Mutating a nanobody against an actinomycete DNA-binding protein

The starting design is a 119-residue nanobody that sits against the strands and neighbouring loops of a DNA-binding protein from Actinomycetes, or possibly one domain of it. All structures and outcomes here are computed predictions, not assay results.

Target sequence: MDANVIASLDPIRLAGARCAECGTTTFPAQADCPRCARRTMNRIELPTEGVLWTWTTQTFQPKAPYAAPSTGFEPFPVGYVDLGDVIVEARLEADPEALRVGTRMRLVPLTLLVDGGQPVIGYAFAPATGGSA

Starting nanobody: QVQLVESGGGLVQAGGSLRLSCAASGYTDYIVNMGWYRQAPGKERELVAGIDAGDGGTYYADSVKGRFTISRDNAKNTVYLQMNSLKPEDTAVYYCAAIREDGPLIKYWGQGTQVTVSS

Modelled complex:
């Protein structure tokens, strides 16, 4: 994965950047501040929890690296997760019927495909329903 | 940059109504979503309602569903929040928010407008 997207895999962490001048936070990480138009961004790890703003359903098979399961493509939810200073668009690991505006969400790893026995790992958010299970 | 200006807040009796407005200006191309948050004293800011800039789909927190309606003026970069059947627990500062996609998704906030619901 791109180091500007994934800061680490175990535990999974997202890479972002925060402007030293105005505090603007981005995902993915980048050097230039979109508000200041200067190279003022410092790399940070983003929070691992947030709240669900909105979602929609991906209703047709995405392109690579997505691979449909052997049973065929099934739609899945994609949404905006508000991490406080930044919004992240992500696949949601949840039953769409259970999603609500404001659902607390936590960052989880997502296996996108298995290539020659090696998993390709991305990220998703899942409901933060107590975490013990 | 995007500037968001809220208006329409005030003092209202329980059971009453208010209509909030949020006007967006500046670099408003690529706004993908707009919405309203609120923050009561001593509480975290919570998402109230939002509207998709593309298909106009709306979404609401359970606490306001059926009482609040978000809408958008197609000719303007303005969203509205119609608040009916107001309750004292709706008292908060209401903030307009927008998500602009220009590579990253950038969240913009308004300055907020006070809504006070008295019993």

Numbering runs sequentially along each chain, without an antibody scheme. The binder's Tyr37, Leu47, Tyr59, Ala97 and Ile99 pack around target Trp53, to which binder Asn33 and Tyr59 form hydrogen bonds. The CDR3 loop also covers target Tyr80 and Ile87 and reaches Thr26 and Pro34. Salt bridges join binder Asp62 to target Arg100 and binder Lys107 to target Asp82.

Every mutation is in the binder. Each trial is built on and compared with the baseline, the best design so far.

Trial 1. Problem: What do Tyr59Gly, Ile99Val, Pro104Val and Leu105Gly do together? Solution: The modelled interaction gets much weaker, and the starting design remains the baseline. No reliable pose emerges. Tyr59 in CDR2 covers target Trp53, Thr54 and Val101, while Leu105 in CDR3 covers target Tyr80 and Ile87. Glycine has no side chain, so both patches probably lose packing.

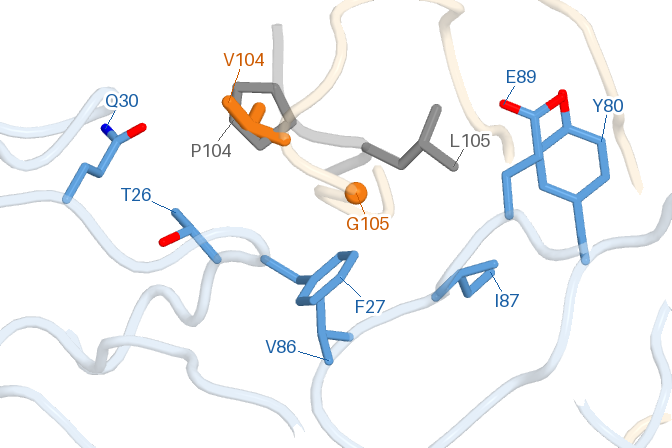
Pro104Val and Leu105Gly near target Thr26, Tyr80 and Ile87, with old side chains gray, new ones orange and target residues blue. Each close-up shows one of several predicted models, with close polar atoms joined by dashes; the text goes by what most predictions agree on, which may be fewer bonds.

Trial 2. Problem: How does the design respond to Gly35Ile, Gly50Asp, Ala97Gln and Ile99His? Solution: The set is expected to hurt badly and is dropped. Gly35 grazes target Trp53, and Ala97 and Ile99 pack against it. Larger or more polar side chains may crowd that ring, though the variant's placement is too uncertain to tell.

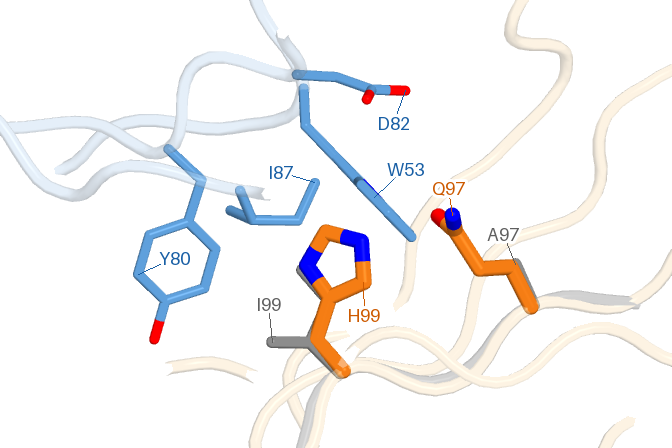
Ile99His and Ala97Gln, overlaid on the baseline pose, near target Trp53, Tyr80 and Ile87.

Trial 3. Problem: What follows from Gly35Arg with Tyr59Phe? Solution: The modelled interaction weakens sharply, so the baseline stands. Phenylalanine keeps the ring of Tyr59 but cannot make its hydrogen bond to target Trp53. Arginine adds bulk and charge in CDR1 near the same tryptophan. Either could explain the lack of a dependable pose.

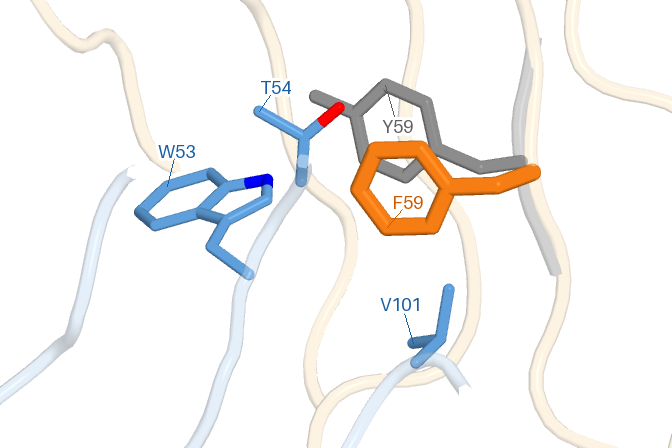
Tyr59Phe, overlaid on the baseline pose, near target Trp53, Thr54 and Val101.

Trial 4. Problem: How do Met34Leu and Leu105Trp fare? Solution: They are expected to hurt considerably and are discarded. Met34 only brushes target Trp53, whereas Leu105 packs against target Tyr80 and Ile87. Tryptophan may fit that space poorly, but without a settled pose or a separate test this remains an inference.

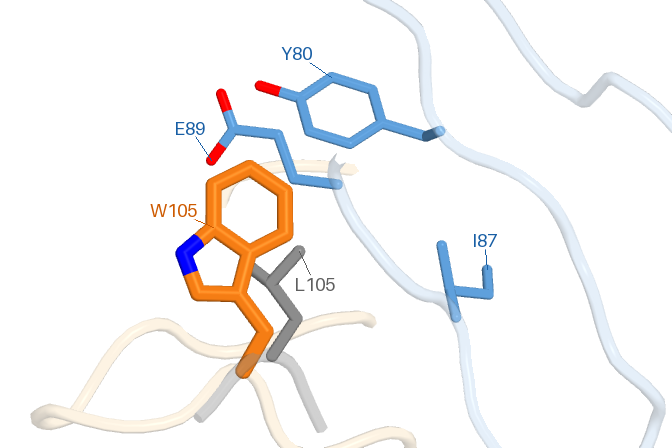
Leu105Trp near target Tyr80, Ile87 and Glu89.

Trial 5. Problem: What happens with Val32Leu, Gly35Thr, Gly50Tyr and Tyr59Trp? Solution: The modelled interaction gets weaker, and none is kept. Val32 rests on target Tyr80, Gly35 and Tyr59 flank target Trp53, and Gly50 has no lasting contact. All four grow, so crowding may be why the binder cannot be placed with confidence.

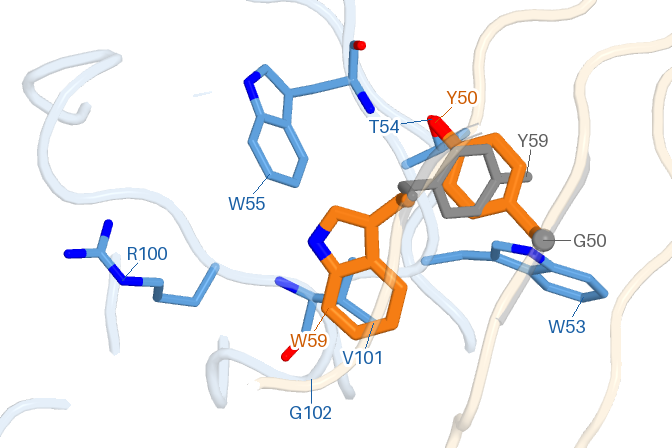
Tyr59Trp and Gly50Tyr, overlaid on the baseline pose, near target Trp53, Thr54 and Val101.

Trial 6. Problem: What is the effect of Asn33Ser and Ile99Val? Solution: This pair is expected to hurt and is set aside. Asn33 hydrogen-bonds to target Trp53, and Ile99 spans target Trp53, Tyr80 and Ile87. The shorter replacements may not reach those partners, although no trustworthy pose confirms it.

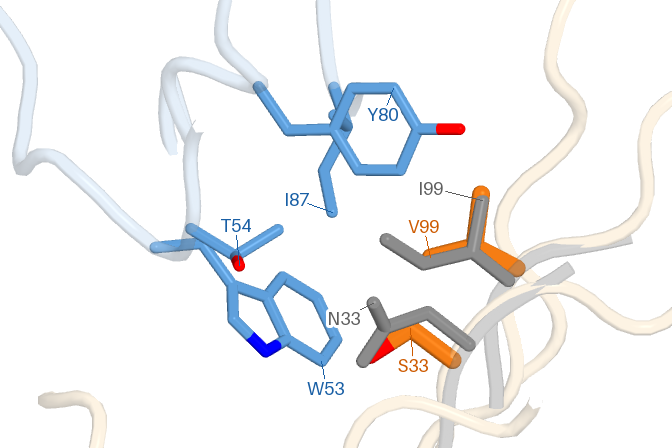
Ile99Val and Asn33Ser near target Trp53, Tyr80 and Ile87.

Trial 7. Problem: Where do Gly35Ser, Tyr59Phe and Pro104Phe lead? Solution: To a far weaker modelled interaction, leaving the baseline unchanged. A ring replaces the proline lying on target Thr26, and the pose becomes uncertain. As in trial 3, Gly35 gains a side chain while Tyr59 loses its hydroxyl near target Trp53, so their effects cannot be separated.

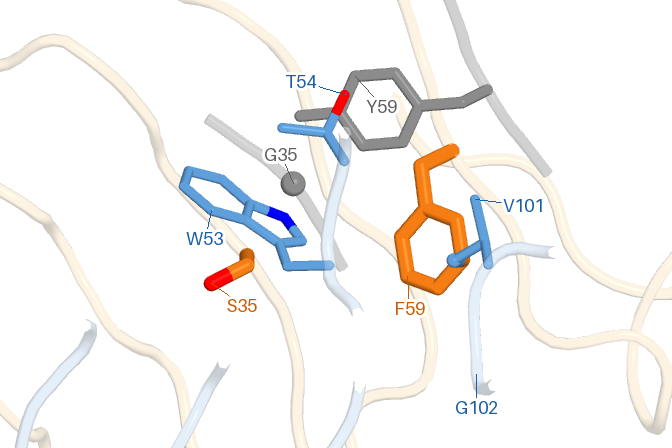
Tyr59Phe and Gly35Ser near target Trp53, Thr54 and Val101.

Trial 8. Problem: What comes of Pro104Leu with Ile106Thr? Solution: The modelled interaction is weaker, and the pair is dropped. These CDR3 residues pack against target Thr26 and Pro34, respectively. Polar threonine may cover a proline ring less well than isoleucine does, but the new contacts cannot be read reliably.

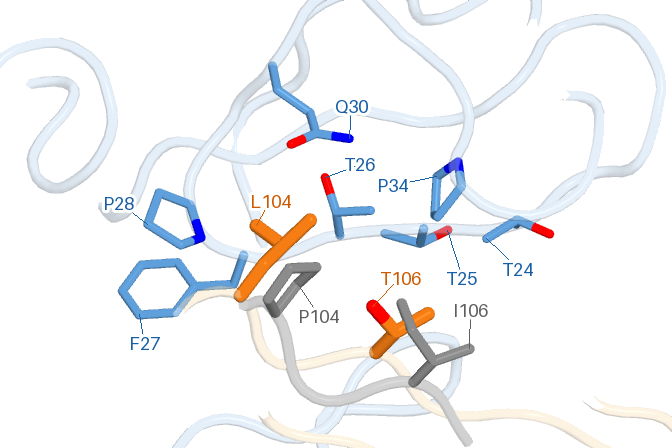
Pro104Leu and Ile106Thr near target Thr26, Phe27 and Pro34.

Trial 9. Problem: How do Tyr59Leu, Ile99Val, Pro104Val and Leu105Met compare with the baseline? Solution: They are expected to hurt, so it stays. No convincing pose is found. The replacements are all nonpolar, but they reshape the packing on target Trp53, Tyr80 and Ile87 and remove a hydrogen bond. Hydrophobicity alone seems insufficient.

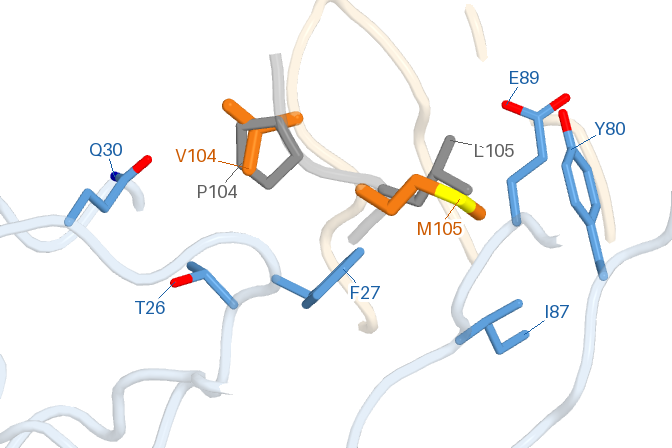
Leu105Met and Pro104Val near target Thr26, Tyr80 and Ile87.

Trial 10. Problem: What do Val32Asp, Pro104Gly and Lys107Phe bring? Solution: A much weaker modelled interaction, and they go no further. Aspartate puts charge where valine meets target Tyr80, and glycine may loosen CDR3. Phenylalanine cannot reproduce the lysine's salt bridge to target Asp82 or hydrogen bond to the target Gly84 backbone. With the pose unresolved, the cause stays open.

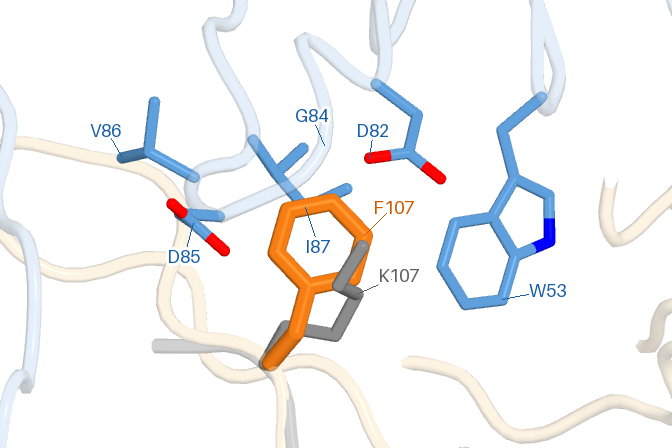
Lys107Phe, overlaid on the baseline pose, near target Asp82, Gly84 and Ile87.

Trial 11. Problem: How does the design respond to Pro104Ile, Ile106Leu and Lys107Leu? Solution: The modelled interaction gets much stronger, and this becomes the baseline. Ile104 keeps target Thr26 and adds Phe27, while Leu106 still covers target Pro34. Leu107 gives up the salt bridge and hydrogen bond and only skims the target, so those bonds are evidently dispensable here. Elsewhere, binder Tyr37 gains a hydrogen bond to target Trp53, binder Glu44 a salt bridge to target Arg104, and binder Leu105 packing on target Val88. The whole binder may sit better, though no single mutation can take the credit.

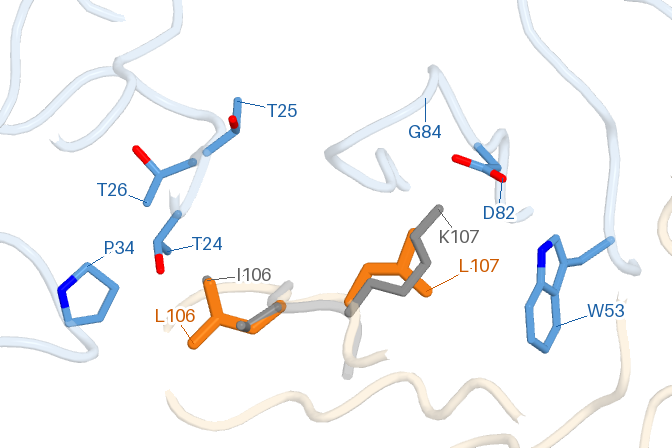
Lys107Leu and Ile106Leu near target Pro34, Trp53, Asp82 and Gly84.

Trial 12. Problem: What happens with Asn33Ile, Gly35Ile and Ala97Thr? Solution: These are expected to hurt greatly and are not kept. Asn33 and Ala97 now both pack against target Trp53, with Gly35 at its edge. Three branched side chains may leave the ring too little room, which would explain why no clear pose appears.

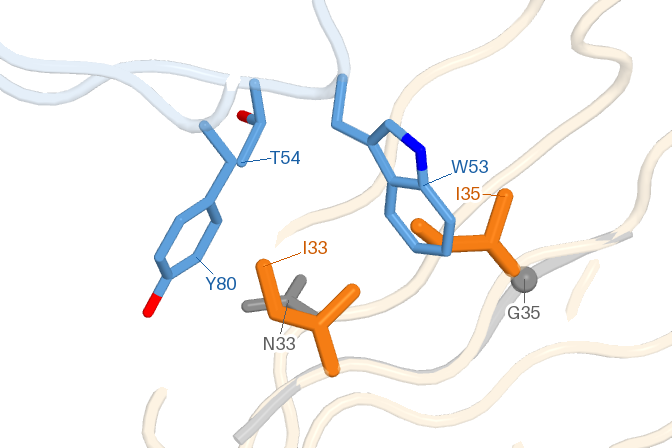
Asn33Ile and Gly35Ile, overlaid on the baseline pose, near target Trp53 and Tyr80.

Trial 13. Problem: What is the effect of Asp52Glu, Ala53Ile, Ile104Gly and Leu107Phe? Solution: The modelled interaction becomes far weaker, and the baseline holds. The two CDR2 positions have no persistent target contact. Glycine removes the side chain covering target Thr26 and Phe27, and phenylalanine may be awkward beside target Asp82. The pose is unreliable, so both explanations are tentative.

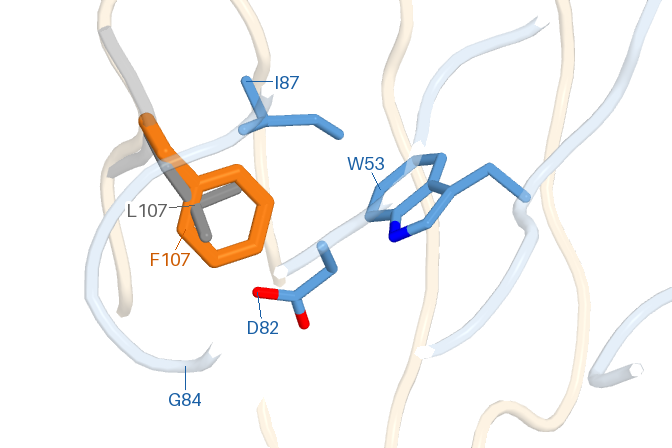
Leu107Phe, overlaid on the baseline pose, near target Trp53, Asp82 and Ile87.

Trial 14. Problem: How do Asn33Asp, Glu101Asp, Leu105Val and Leu107Ile fare? Solution: They are expected to hurt severely and are discarded, with no credible pose. Asp33 brings charge to target Trp53, and Asp101 preserves the negative charge near target Glu89. Valine may be too short to replace the leucine spanning target Tyr80, Ile87, Val88 and Glu89.

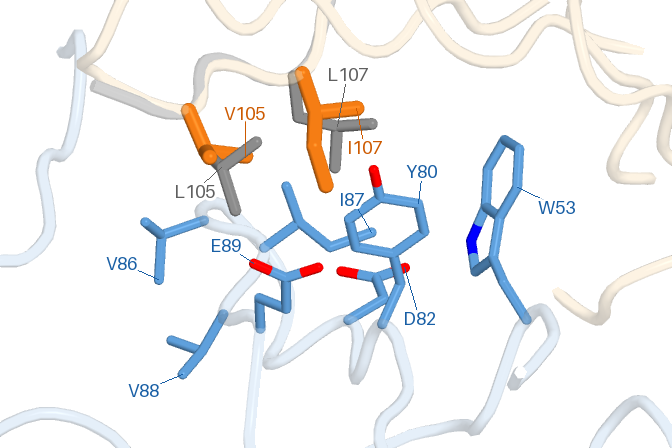
Leu105Val and Leu107Ile, overlaid on the baseline pose, near target Tyr80, Asp82 and Ile87.

Trial 15. Problem: What follows from Val32Ile, Tyr59Ser, Ile104Arg and Leu105Val? Solution: The modelled interaction weakens greatly, so the baseline is retained. Val32 only grazes target Tyr80, but serine removes a ring from target Trp53, arginine brings charge to target Phe27, and position 105 shortens again. Lost nonpolar packing plausibly leaves the pose unsettled.

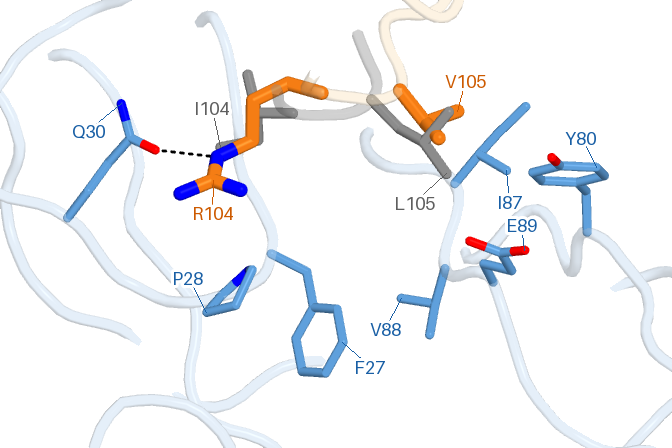
Leu105Val and Ile104Arg near target Phe27, Tyr80 and Ile87.

Trial 16. Problem: What do Gly57Asn and Thr58Ala do? Solution: They are expected to help, and both enter the baseline. Neither CDR2 position holds a steady contact with the target before or after, so contacts do not explain the gain. An indirect effect on loop shape is possible.

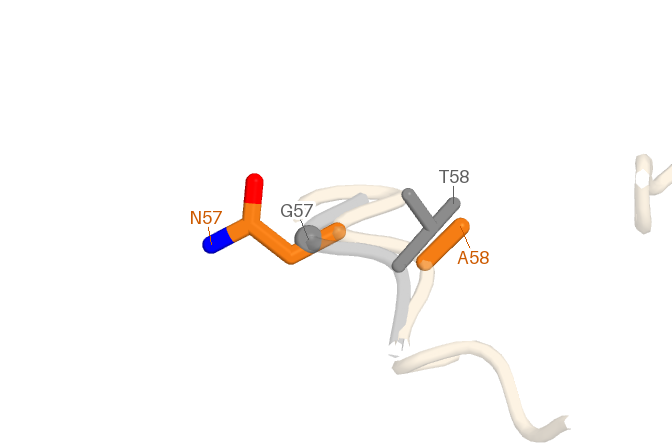
Gly57Asn and Thr58Ala, with no target residue close enough to draw.

Trial 17. Problem: Where do Ile99Trp, Leu105Tyr and Leu106Ile take the design? Solution: The modelled interaction gets much weaker, and all three are dropped. Position 106, on target Pro34, returns to its original residue. Ile99 and Leu105 share target Tyr80 and Ile87, where two large rings may not fit, though the binder's placement is too doubtful to show this.

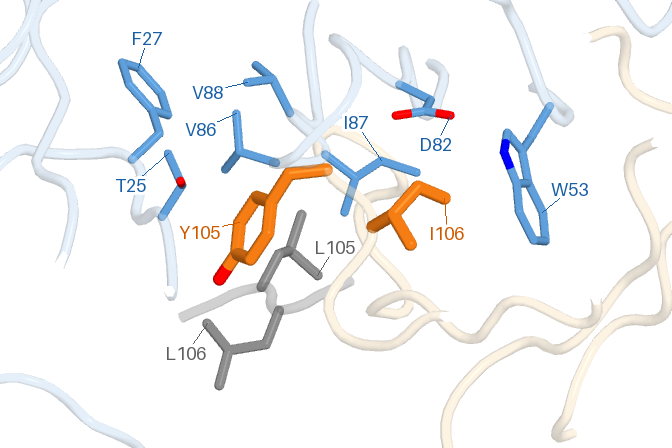
Leu105Tyr and Leu106Ile, overlaid on the baseline pose, near target Phe27, Ile87 and Val88.

Trial 18. Problem: What comes of Asn33His, Met34Val, Ala53Ile and Glu101Arg? Solution: The modelled interaction gets stronger, and all four are carried forward. His33 keeps the packing on target Trp53 and adds Tyr80. Where binder Glu101 sat near the like charge of target Glu89, arginine forms a salt bridge and also hydrogen-bonds to target Tyr80. Val34 still only brushes the target, and Ile53 makes no lasting contact. The charge reversal and the histidine are plausible contributors, but neither is tested alone.

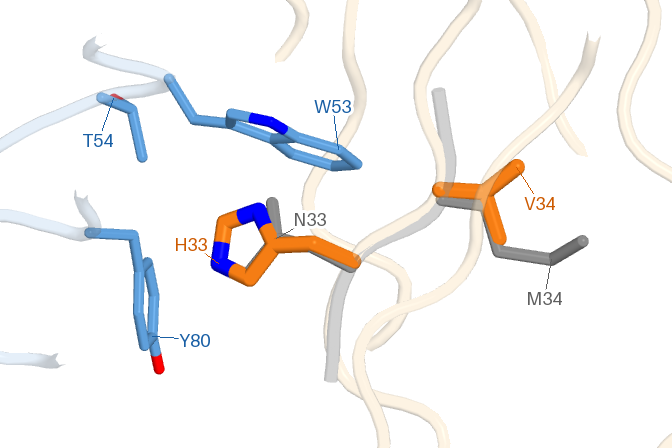
Asn33His and Met34Val near target Trp53, Thr54 and Tyr80.

The best design combines the mutations of trials 11, 16 and 18. Its modelled interaction is much stronger than that of the starting design, and its interface is predicted with confidence.

Final nanobody: QVQLVESGGGLVQAGGSLRLSCAASGYTDYIVHVGWYRQAPGKERELVAGIDIGDGNAYYADSVKGRFTISRDNAKNTVYLQMNSLKPEDTAVYYCAAIRRDGILLLYWGQGTQVTVSS

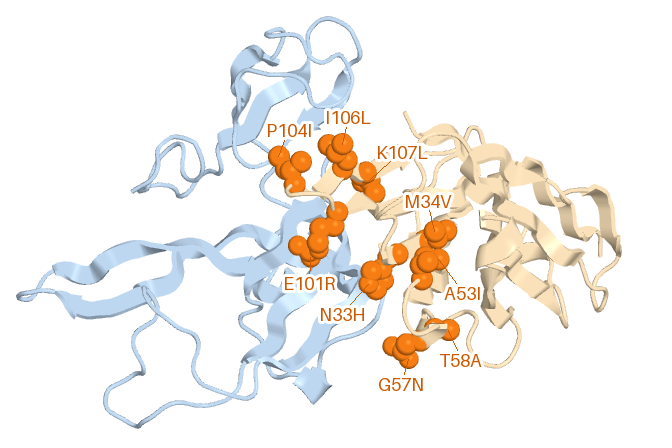
The final complex, with the target pale blue, the binder pale orange and side chains that differ from the start as orange spheres.

The predictions favor a close fit around target Trp53, supplied by binder His33, Tyr37, Leu47, Tyr59, Ala97 and Ile99, with Tyr37 hydrogen-bonding to target Trp53 and Asp82. They favor medium-sized aliphatic side chains in CDR3: Ile99 and Leu105 on target Tyr80 and Ile87, Ile104 on target Thr26, Leu106 on target Pro34, and Leu107 on target Val86. Opposite charges complete the interface, pairing binder Glu44 with target Arg104, binder Asp62 with target Arg100, and binder Arg101 with target Glu89.

The predictions disfavor adding a side chain at binder Gly35, replacing binder Tyr59, Ala97, Ile99 or Leu105, and placing glycine at binder position 104 or phenylalanine at 107. Every such variant is expected to hurt, but each carries other mutations too, so these are cautions rather than rules.